Biochemist: What surface does this nanobody cover on its target, a diguanylate cyclase from Pseudomonadota?

The target sequence is: MLMIDVDHFKTINDEDGHEAGDRALRGLAQTLGQTVRATDLAGRWGGEEFLVICPETGPGGALTLAETLRGRVEGADFGLPRRVTVSIGVASSHAGIALDALLRDADAALYRAKAAGRNRVATTRPSAEPAG

The starting nanobody is: DVQLVESGGGLVQAGGSLGLSCAASGTIISGFVAGWYRQAPGKQREMVATSFLARLINYADSAKGRFTISRDNAKNTVYLQMNSLKPEDTAVYYCNYNLFVVRGGEYDYWGQGTQVTVSS

A model of the two together, with the target as the first chain:
């Protein structure tokens, strides 16, 4: 699961106008639709947040997808006065993990991406599995 | 050929309750993100609540604890139960269904809006 948030969206609206904010959201939605796989589900989750569910993608593939999306948004020309970037939180499920717990993990990862300086992907912390 | 019909708006006293519904036809929306947005006079449209995959629910801070989004996929309908209404909740309320698919483009459907007016 990827939780995606447009970086500095309030600033885009406040300084470039609400039409610019709407164009940023439309550009992100188009980029998302061009990036996800046919088995993925993606939609707008909040005013500036998007959610992707990847039922047939493992943790490594989800991270690769997230970085591909982040890079495409960073490199895209939305026709706006400022560059648009996104922060992305990635959470992956194990057998038995409820969907709402996965959402909370992705949201926590998104918060870490923003706190670390935005325009980046962050993952959930390993829950029960020790690192290498 | 996708149509969204909103209902349930109207005038209500502060502290009162109102239930909105949005029935869809022309497509099956159970896989979509369903949502309610509102726009007050002179303000931009803002998210109120969204629902995805039955159990994933998101509320704006202004709605938490007072509003409840639900959906009935058999009736192809999404609901917003609004309790403890305040004059600040006065707005046109819009339902939205969206889903972005690979190479199939963007599906983003909006209703015409229903007026909710909360008097003091």
């Amino acid at each position: 699961m990827l939780m995606i948030d447009v970086d500095h969206f309030k600033t885009i609206n406040d300084e470039d106008g609400h039409e610019a904010g709407d164009r940023a959201l439309r550009g992100l939605a188009q980029t998302l639709g061009q990036t996800v796989r046919a088995t993925d589900l993606a939609g707008r989750w909040g005013g500036e947040e998007f959610l992707v569910i990847c039922p047939e993608t493992g943790p490594g593939g989800a991270l690769t997808l997230a970085e591909t999306l982040r890079g495409r948004v960073e490199g895209a020309d939305f026709g706006l006065p400022r560059r648009v970037t996104v922060s992305i939180g990635v959470a992956s499920s194990h057998a038995g993990i409820a969907l709402d717990a996965l959402l909370r993990d992705a949201d926590a990862a998104l918060y870490r991406a923003k706190a670390a300086g935005r325009n980046r992907v962050a993952t959930t912390r390993p829950s029960a599995e020790p690192a290498g | 050929d996708v149509q969204l019909v909103e209902s349930g708006g109207g005038l209500v006293q502060a502290g009162g309750s109102l239930g909105l519904s949005c029935a869809a036809s022309g497509t099956i929306i159970s896989g979509f993100v369903a949502g309610w947005y509102r726009q007050a006079p002179g303000k931009q449209r803002e998210m109120v609540a969204t629902s995805f995959l039955a159990r994933l629910i998101n509320y704006a801070d202004s709605a938490k604890g007072r509003f409840t989004i639900s959906r009935d996929n058999a009736k192809n309908t999404v609901y917003l139960q609004m309790n403890s209404l305040k004059p600040e909740d006065t707005a046109v309320y819009y339902c939205n269904y969206n889903l972005f698919v690979v190479r199939g483009g963007e599906y983003d459907y909006w209703g015409q809006g229903t007026q909710v007016t909360v008097s003091s």

Structural biologist: It covers the target's strand and loop from L41 to G47, the neighboring strand from E49 to I53, and parts of the flanking helices. Numbering runs sequentially along each chain, without an antibody scheme. Every structure and outcome here is computed rather than measured.

Biochemist: The first step mutates the binder with R103Q and D108G. What do those residues touch?

Structural biologist: R103 forms a backbone hydrogen bond with target G33, and D108 a salt bridge with target R44. Predicted binding is reduced, so the start remains our baseline, the best design so far. Q103 only grazes G33, and both G108 and binder F100 lack contact with R44. Either mutation could be responsible.

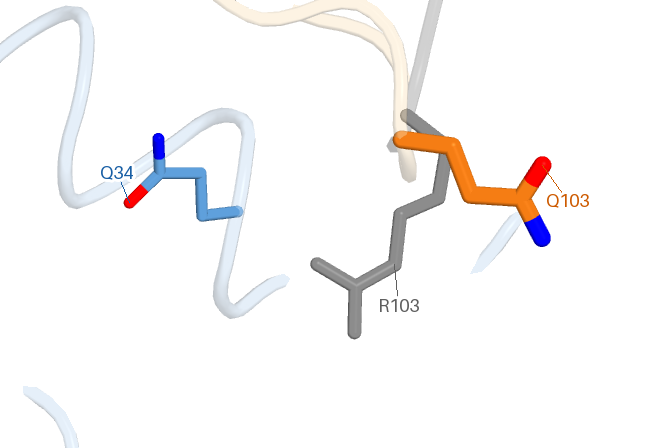
R103Q is shown near target Q34, with the old side chain gray, the new one orange and the target blue. In every panel, a dashed line is a polar contact in that particular model; only those that persist from model to model count as bonds in the text.

Biochemist: What about S51V and I57Y?

Structural biologist: Both original residues just brush target W45. Predicted binding is essentially unchanged, and the baseline stays. Binder L56 gains contact with target D100, but the replacements remain peripheral, probably explaining the indifference.

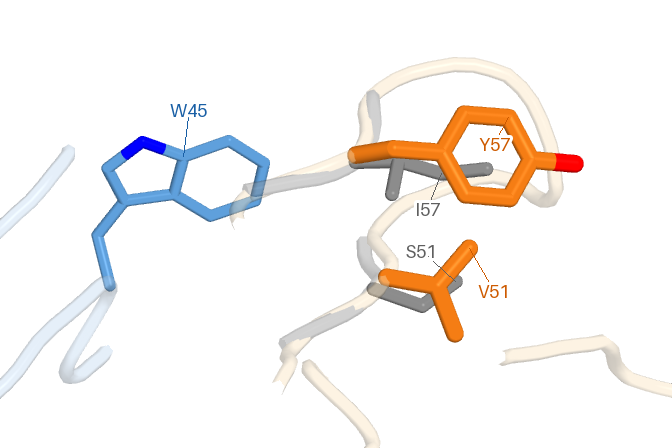
I57Y and S51V appear beside target W45.

Biochemist: And F100V alone?

Structural biologist: F100, in CDR3, lies against target A29, A42, G43, R44 and F50, and shares a backbone hydrogen bond with A42. The modelled interface improves, making this the baseline. Valine keeps that bond and nestles against target L32, A42 and F50, although binder V102 loses target R37 and A38. A compact, beta-branched residue may suit this strand-like pairing better.

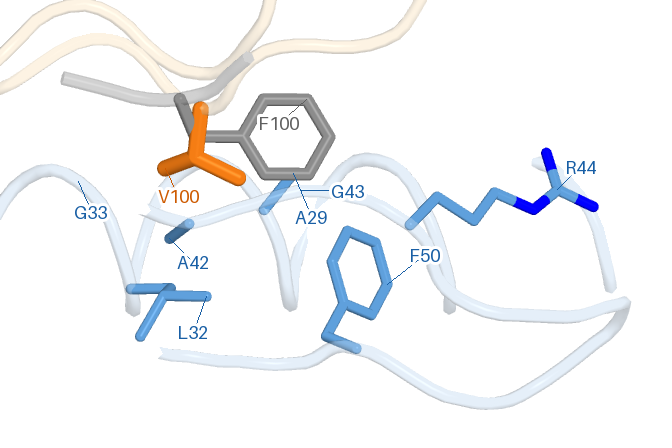
F100V is shown among target A29, L32, A42 and F50.

Biochemist: How do L56I, N58D and G105D fare?

Structural biologist: L56 rests on target W45, L99 and L103. N58 lies against W45 and hydrogen-bonds to its backbone, while G105 skims target A29 and Q30. The calculation strongly disfavors this step, and it is dropped. No reliable pose emerges, though aspartate's inability to donate a side-chain hydrogen bond could matter at 58.

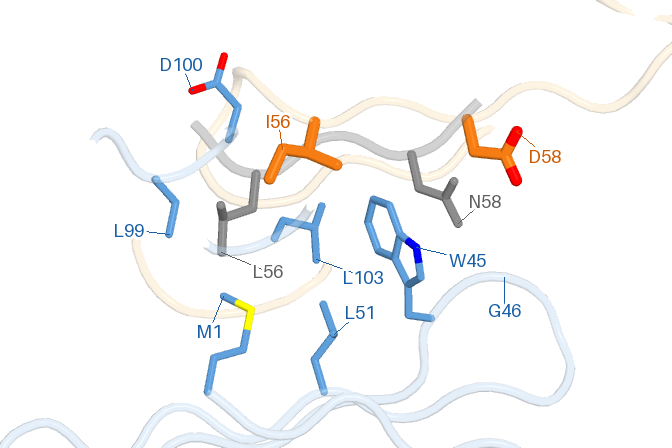
L56I and N58D are drawn with target W45, L99 and L103.

Biochemist: What happens with V100Y and G105N?

Structural biologist: V100 contacts target L32, A42 and F50, and G105 lies near target A29 and Q30. This variant is predicted to bind more weakly, so valine stays. Tyrosine keeps the backbone bond but trades L32 for target A29 and G43, resembling the earlier phenylalanine. N105 finds no lasting partner. Neighbors gain contacts, yet the ring may fit poorly, or the glycine may be missed.

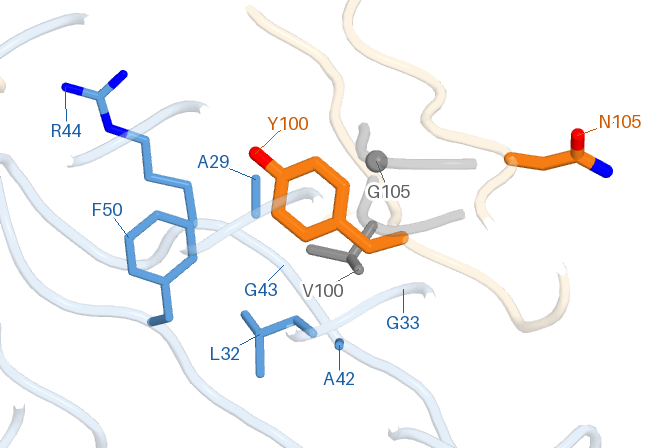
V100Y and G105N appear with target A29, L32, A42 and F50.

Biochemist: And S51K, N58D and L99F?

Structural biologist: S51 grazes target W45, N58 bonds to its backbone, and the binder's own L99 grazes target A42. The modelled interface deteriorates sharply, and nothing is kept. The binder cannot be placed with confidence. N58D recurs here, making it a suspect, though again with companions.

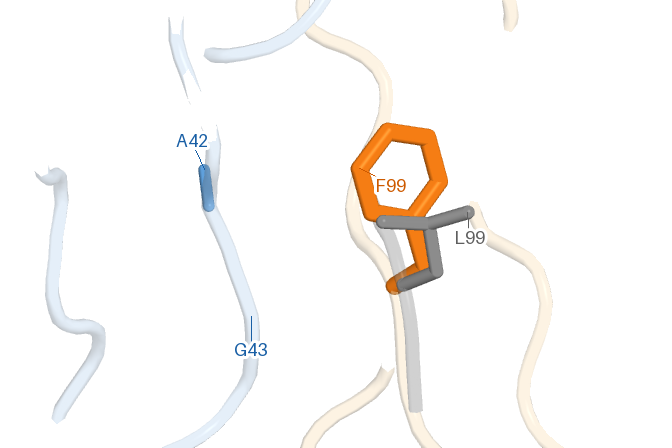
Binder L99F is overlaid on the earlier design's pose beside target A42 and G43.

Biochemist: What of V33L, R55W and N98H?

Structural biologist: In the baseline, V33 sits against target G43 and R44, N98 contacts R44 and bonds to its backbone, and R55 has no stable partner. Predicted binding is greatly reduced, so the baseline holds. There is no trustworthy pose to inspect, but larger residues at 33 and 98 might crowd the target strand.

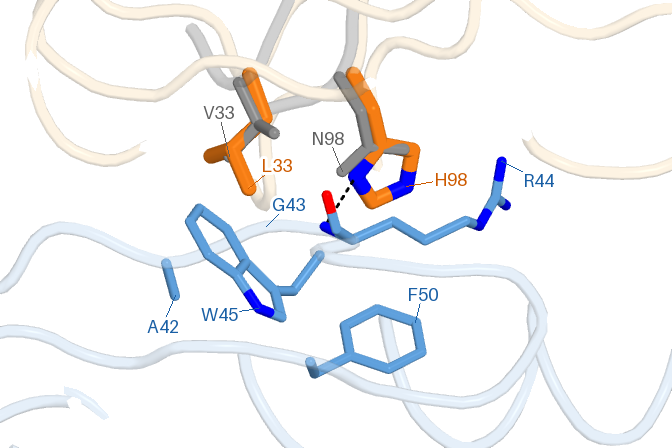
N98H and V33L are shown with target A42, G43, R44, W45 and F50.

Biochemist: What does V100L do?

Structural biologist: It replaces the valine lying against target L32, A42 and F50. The calculation disfavors it, and V100 remains. Leucine preserves those contacts and the backbone bond, adding target A29 and G43. Since phenylalanine also trails valine, compact shape seems to count for more here than reach.

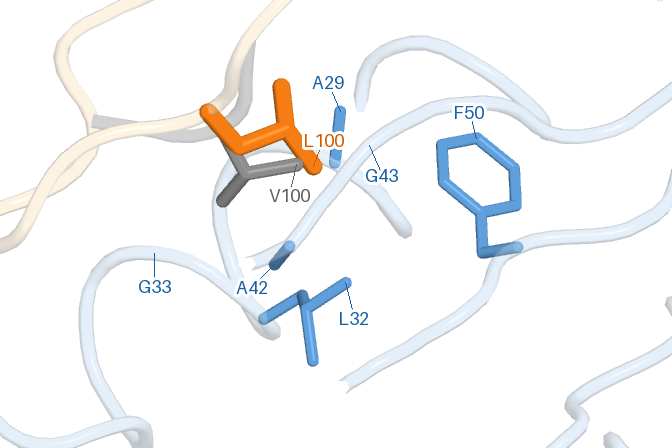
V100L is drawn among target A29, L32, A42, G43 and F50.

Biochemist: How about F52Y, I57L and V101A?

Structural biologist: F52 covers a hydrophobic patch of target L41, W45, L51 and I53. I57 brushes target W45 and L103, and V101 brushes target G33. The modelled interface deteriorates, so these are set aside. Y52 loses L51, the other two stay marginal, and CDR3 gains some packing. The patch may dislike a hydroxyl, though that mutation isn't isolated.

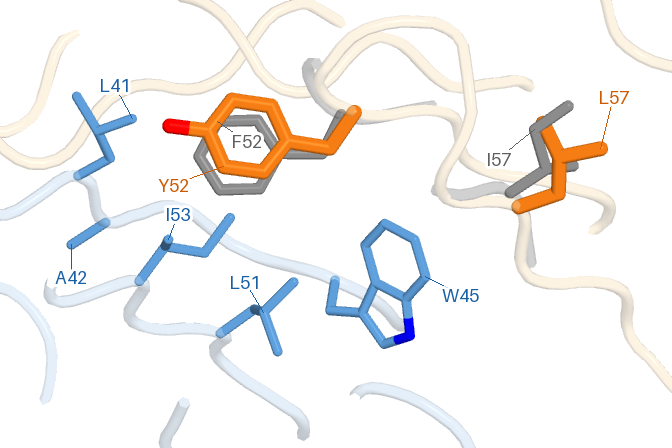
F52Y and I57L appear with target L41, W45, L51 and I53.

Biochemist: And L56T, R103W and G105D?

Structural biologist: L56 contacts target W45, L99 and L103, R103 bonds to target G33, and G105 skims target A29 and Q30. The variant is predicted to bind far more weakly and is discarded. Its placement is uncertain, but a smaller, more polar threonine might cover the hydrophobic surface poorly.

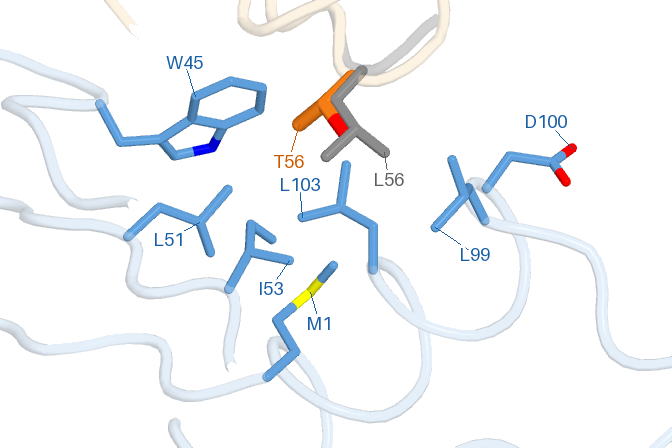
L56T is laid onto the earlier design's pose near target W45, L99 and L103.

Biochemist: What comes of S51V, N58I and G105Q?

Structural biologist: S51 and G105 touch the target only lightly, whereas N58 bonds to the backbone of target W45. Predicted binding falls steeply, leaving the baseline in place. I58 still lies against W45 but cannot make that bond, and V51 and Q105 have no lasting contacts. S51V is tolerated in an earlier pair, so suspicion falls on the lost bond or the lost glycine.

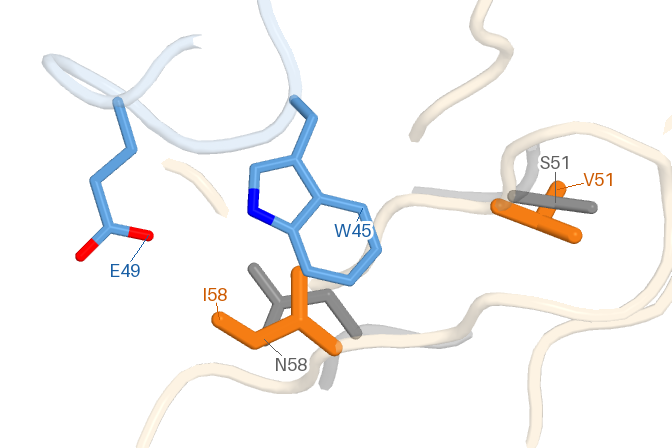
N58I and S51V are shown with target W45 and E49.

Biochemist: What about L56I with L99Y?

Structural biologist: Binder L56 meets target W45, L99 and L103, while binder L99 grazes target A42. This step is strongly disfavored by the calculation and isn't kept. Both replacements retain the same partners, so the contacts don't explain it.

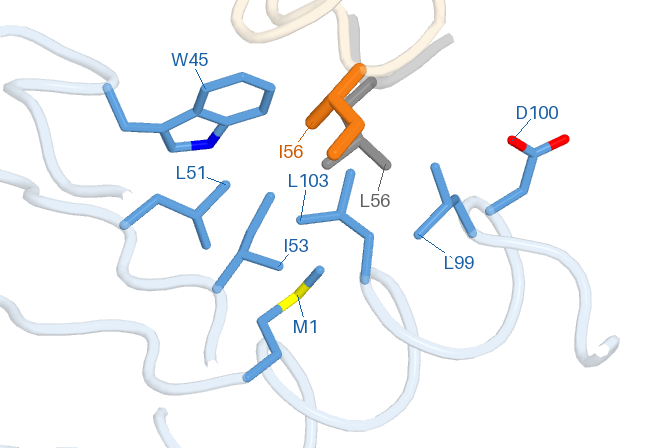
L56I is drawn against target W45, L99 and L103.

Biochemist: And F52M with L99I?

Structural biologist: F52 lies on target L41, W45, L51 and I53, and binder L99 again just reaches target A42. Predicted binding is improved, and both mutations join the baseline. M52 holds the patch and adds A42, while I99 brushes target A42 and G43. Binder V100 and V102 gain target A29 and V36, respectively. Flexible methionine may mold to the patch, or isoleucine may steady the extended CDR3 backbone; their effects can't be separated.

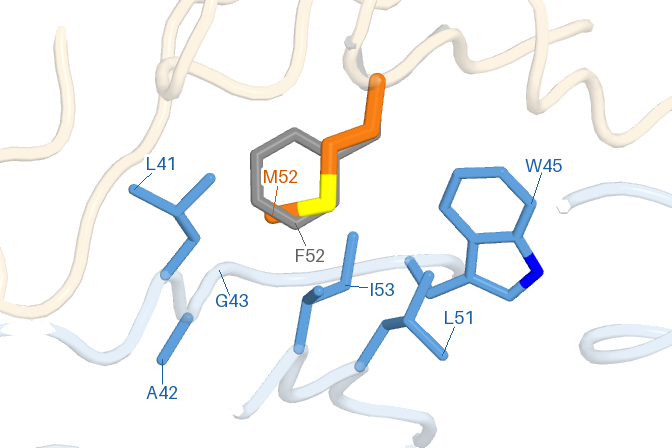
F52M appears among target L41, A42, W45, L51 and I53.

Biochemist: How do V33P, L56K and R103I fare?

Structural biologist: V33 contacts target G43 and R44, L56 contacts target W45, L99 and L103, and R103 bonds to target G33. The modelled interface deteriorates severely, and the baseline stands. No dependable pose results. Proline could distort the backbone, and lysine would bring charge onto a hydrophobic surface.

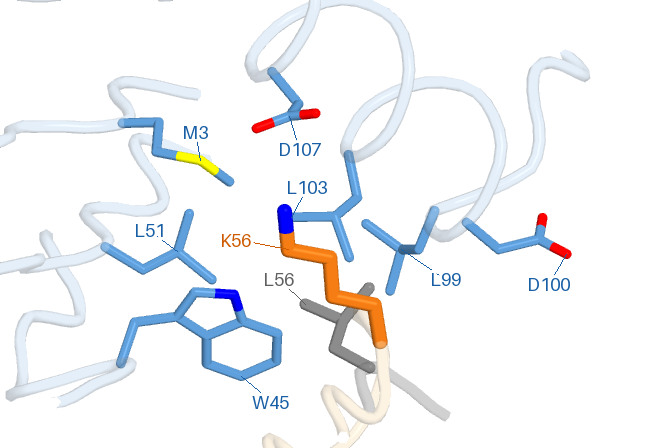
L56K is superimposed on the earlier design's pose near target W45, L99, D100 and L103.

Biochemist: What does E106L do alone?

Structural biologist: E106 currently lies against target A29 and forms a salt bridge with target R44. Predicted binding is about the same, so it isn't adopted. Leucine only skims target R26, A29, R44 and F50, and binder V102 loses target V36. That particular salt bridge appears dispensable.

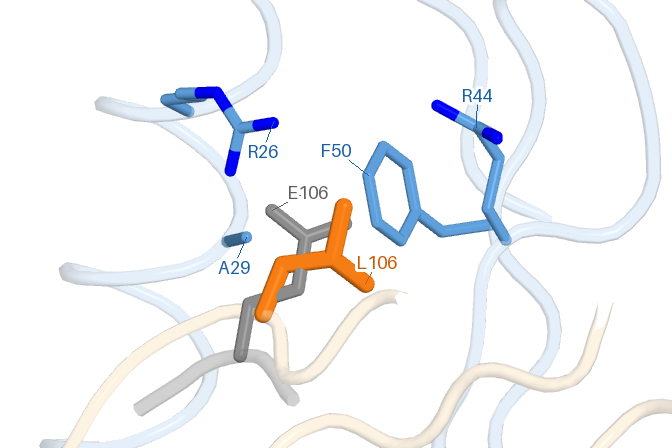
E106L is shown with target R26, A29, R44 and F50.

Biochemist: And L53I with L56F?

Structural biologist: Binder L53 touches target L41 and I53, and L56 touches target W45, L99 and L103. The pair is predicted to bind more weakly, so both leucines stay. The new isoleucine loses L41, while F56 adds target M1 and I53, and binder D108 regains its bridge to target R44. Poorer shape matching may outweigh those gains.

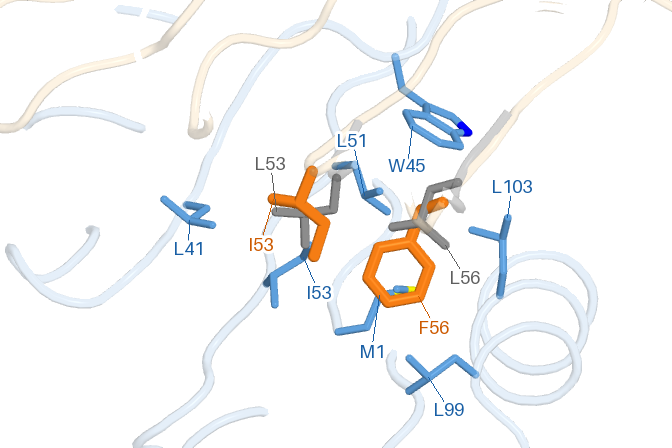
L56F and L53I appear with target M1, L41, W45, I53, L99 and L103.

Biochemist: What happens with L56G and R103S?

Structural biologist: L56 occupies that same hydrophobic site, and R103 makes its backbone bond to target G33. The calculation heavily disfavors the pair, and neither is kept. The pose is unresolved, but glycine removes the leucine's packing surface altogether, a plausible cost.

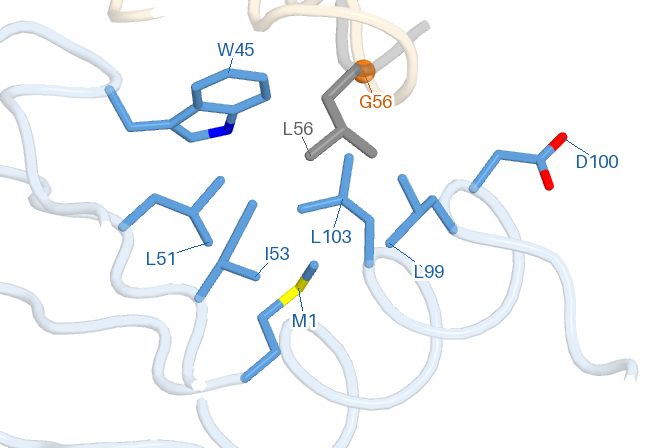
L56G is placed on the earlier design's pose beside target W45, L99 and L103.

Biochemist: What about G104E, E106L and D108E?

Structural biologist: Neither G104 nor D108 has a steady partner in this baseline, while E106 contacts target A29 and bridges to target R44. The variant is predicted to bind more tightly and becomes the baseline. E108 now pairs with R44, L106 brushes target A29, R44 and F50, and E104 remains unengaged. Binder V100 and V102 lose target A29 and V36. Glutamate's extra reach at 108 may help, since E106L alone is neutral, but no mutation can be credited individually.

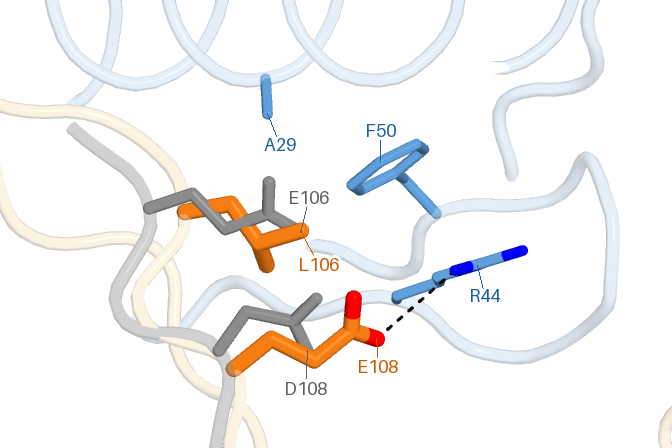
E106L and D108E are drawn with target A29, R44 and F50.

Biochemist: Which design comes out best overall?

Structural biologist: That one, carrying F52M, L99I, V100 from F100V, G104E, E106L and D108E. The calculation favors it far above the start and models its interface confidently.

Its sequence is: DVQLVESGGGLVQAGGSLGLSCAASGTIISGFVAGWYRQAPGKQREMVATSMLARLINYADSAKGRFTISRDNAKNTVYLQMNSLKPEDTAVYYCNYNIVVVREGLYEYWGQGTQVTVSS

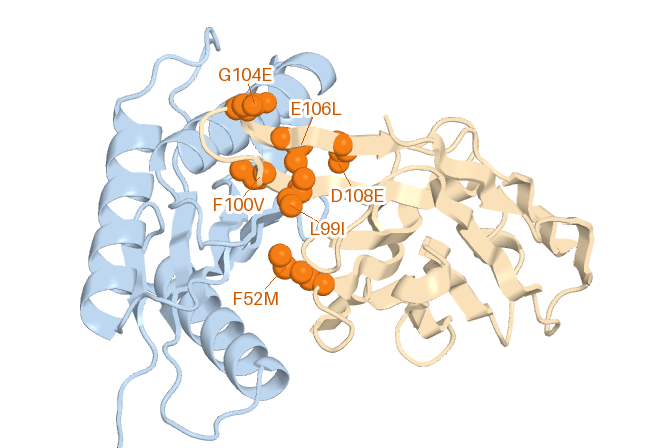
The whole final complex shows the target in pale blue and the binder in pale orange, with side chains that differ from the start as orange spheres.

Biochemist: So what does this target want from a binder?

Structural biologist: The predictions favor closely fitted hydrophobic side chains alongside hydrogen bonds to the target's backbone. In CDR2, that means M52, L53 and L56 covering target L41, W45, I53, L99 and L103, with binder T50 and N58 bonding to the backbone of W45. In CDR3, they favor a compact valine at 100 against target L32, A42 and F50. Binder N98, V100 and R103 bond to the backbone of target R44, A42 and G33, respectively, and E108 supplies an acidic partner for R44. Binder V33, Q44 and M47 complete the footprint at target G43, H18 and G46.

The predictions argue against larger residues at binder position 100. They also disfavor every step that replaces binder V33, L56, N58, R103 or G105, although those mutations always come with others, so each warning is tentative. Added contacts alone are no guarantee of better predicted binding.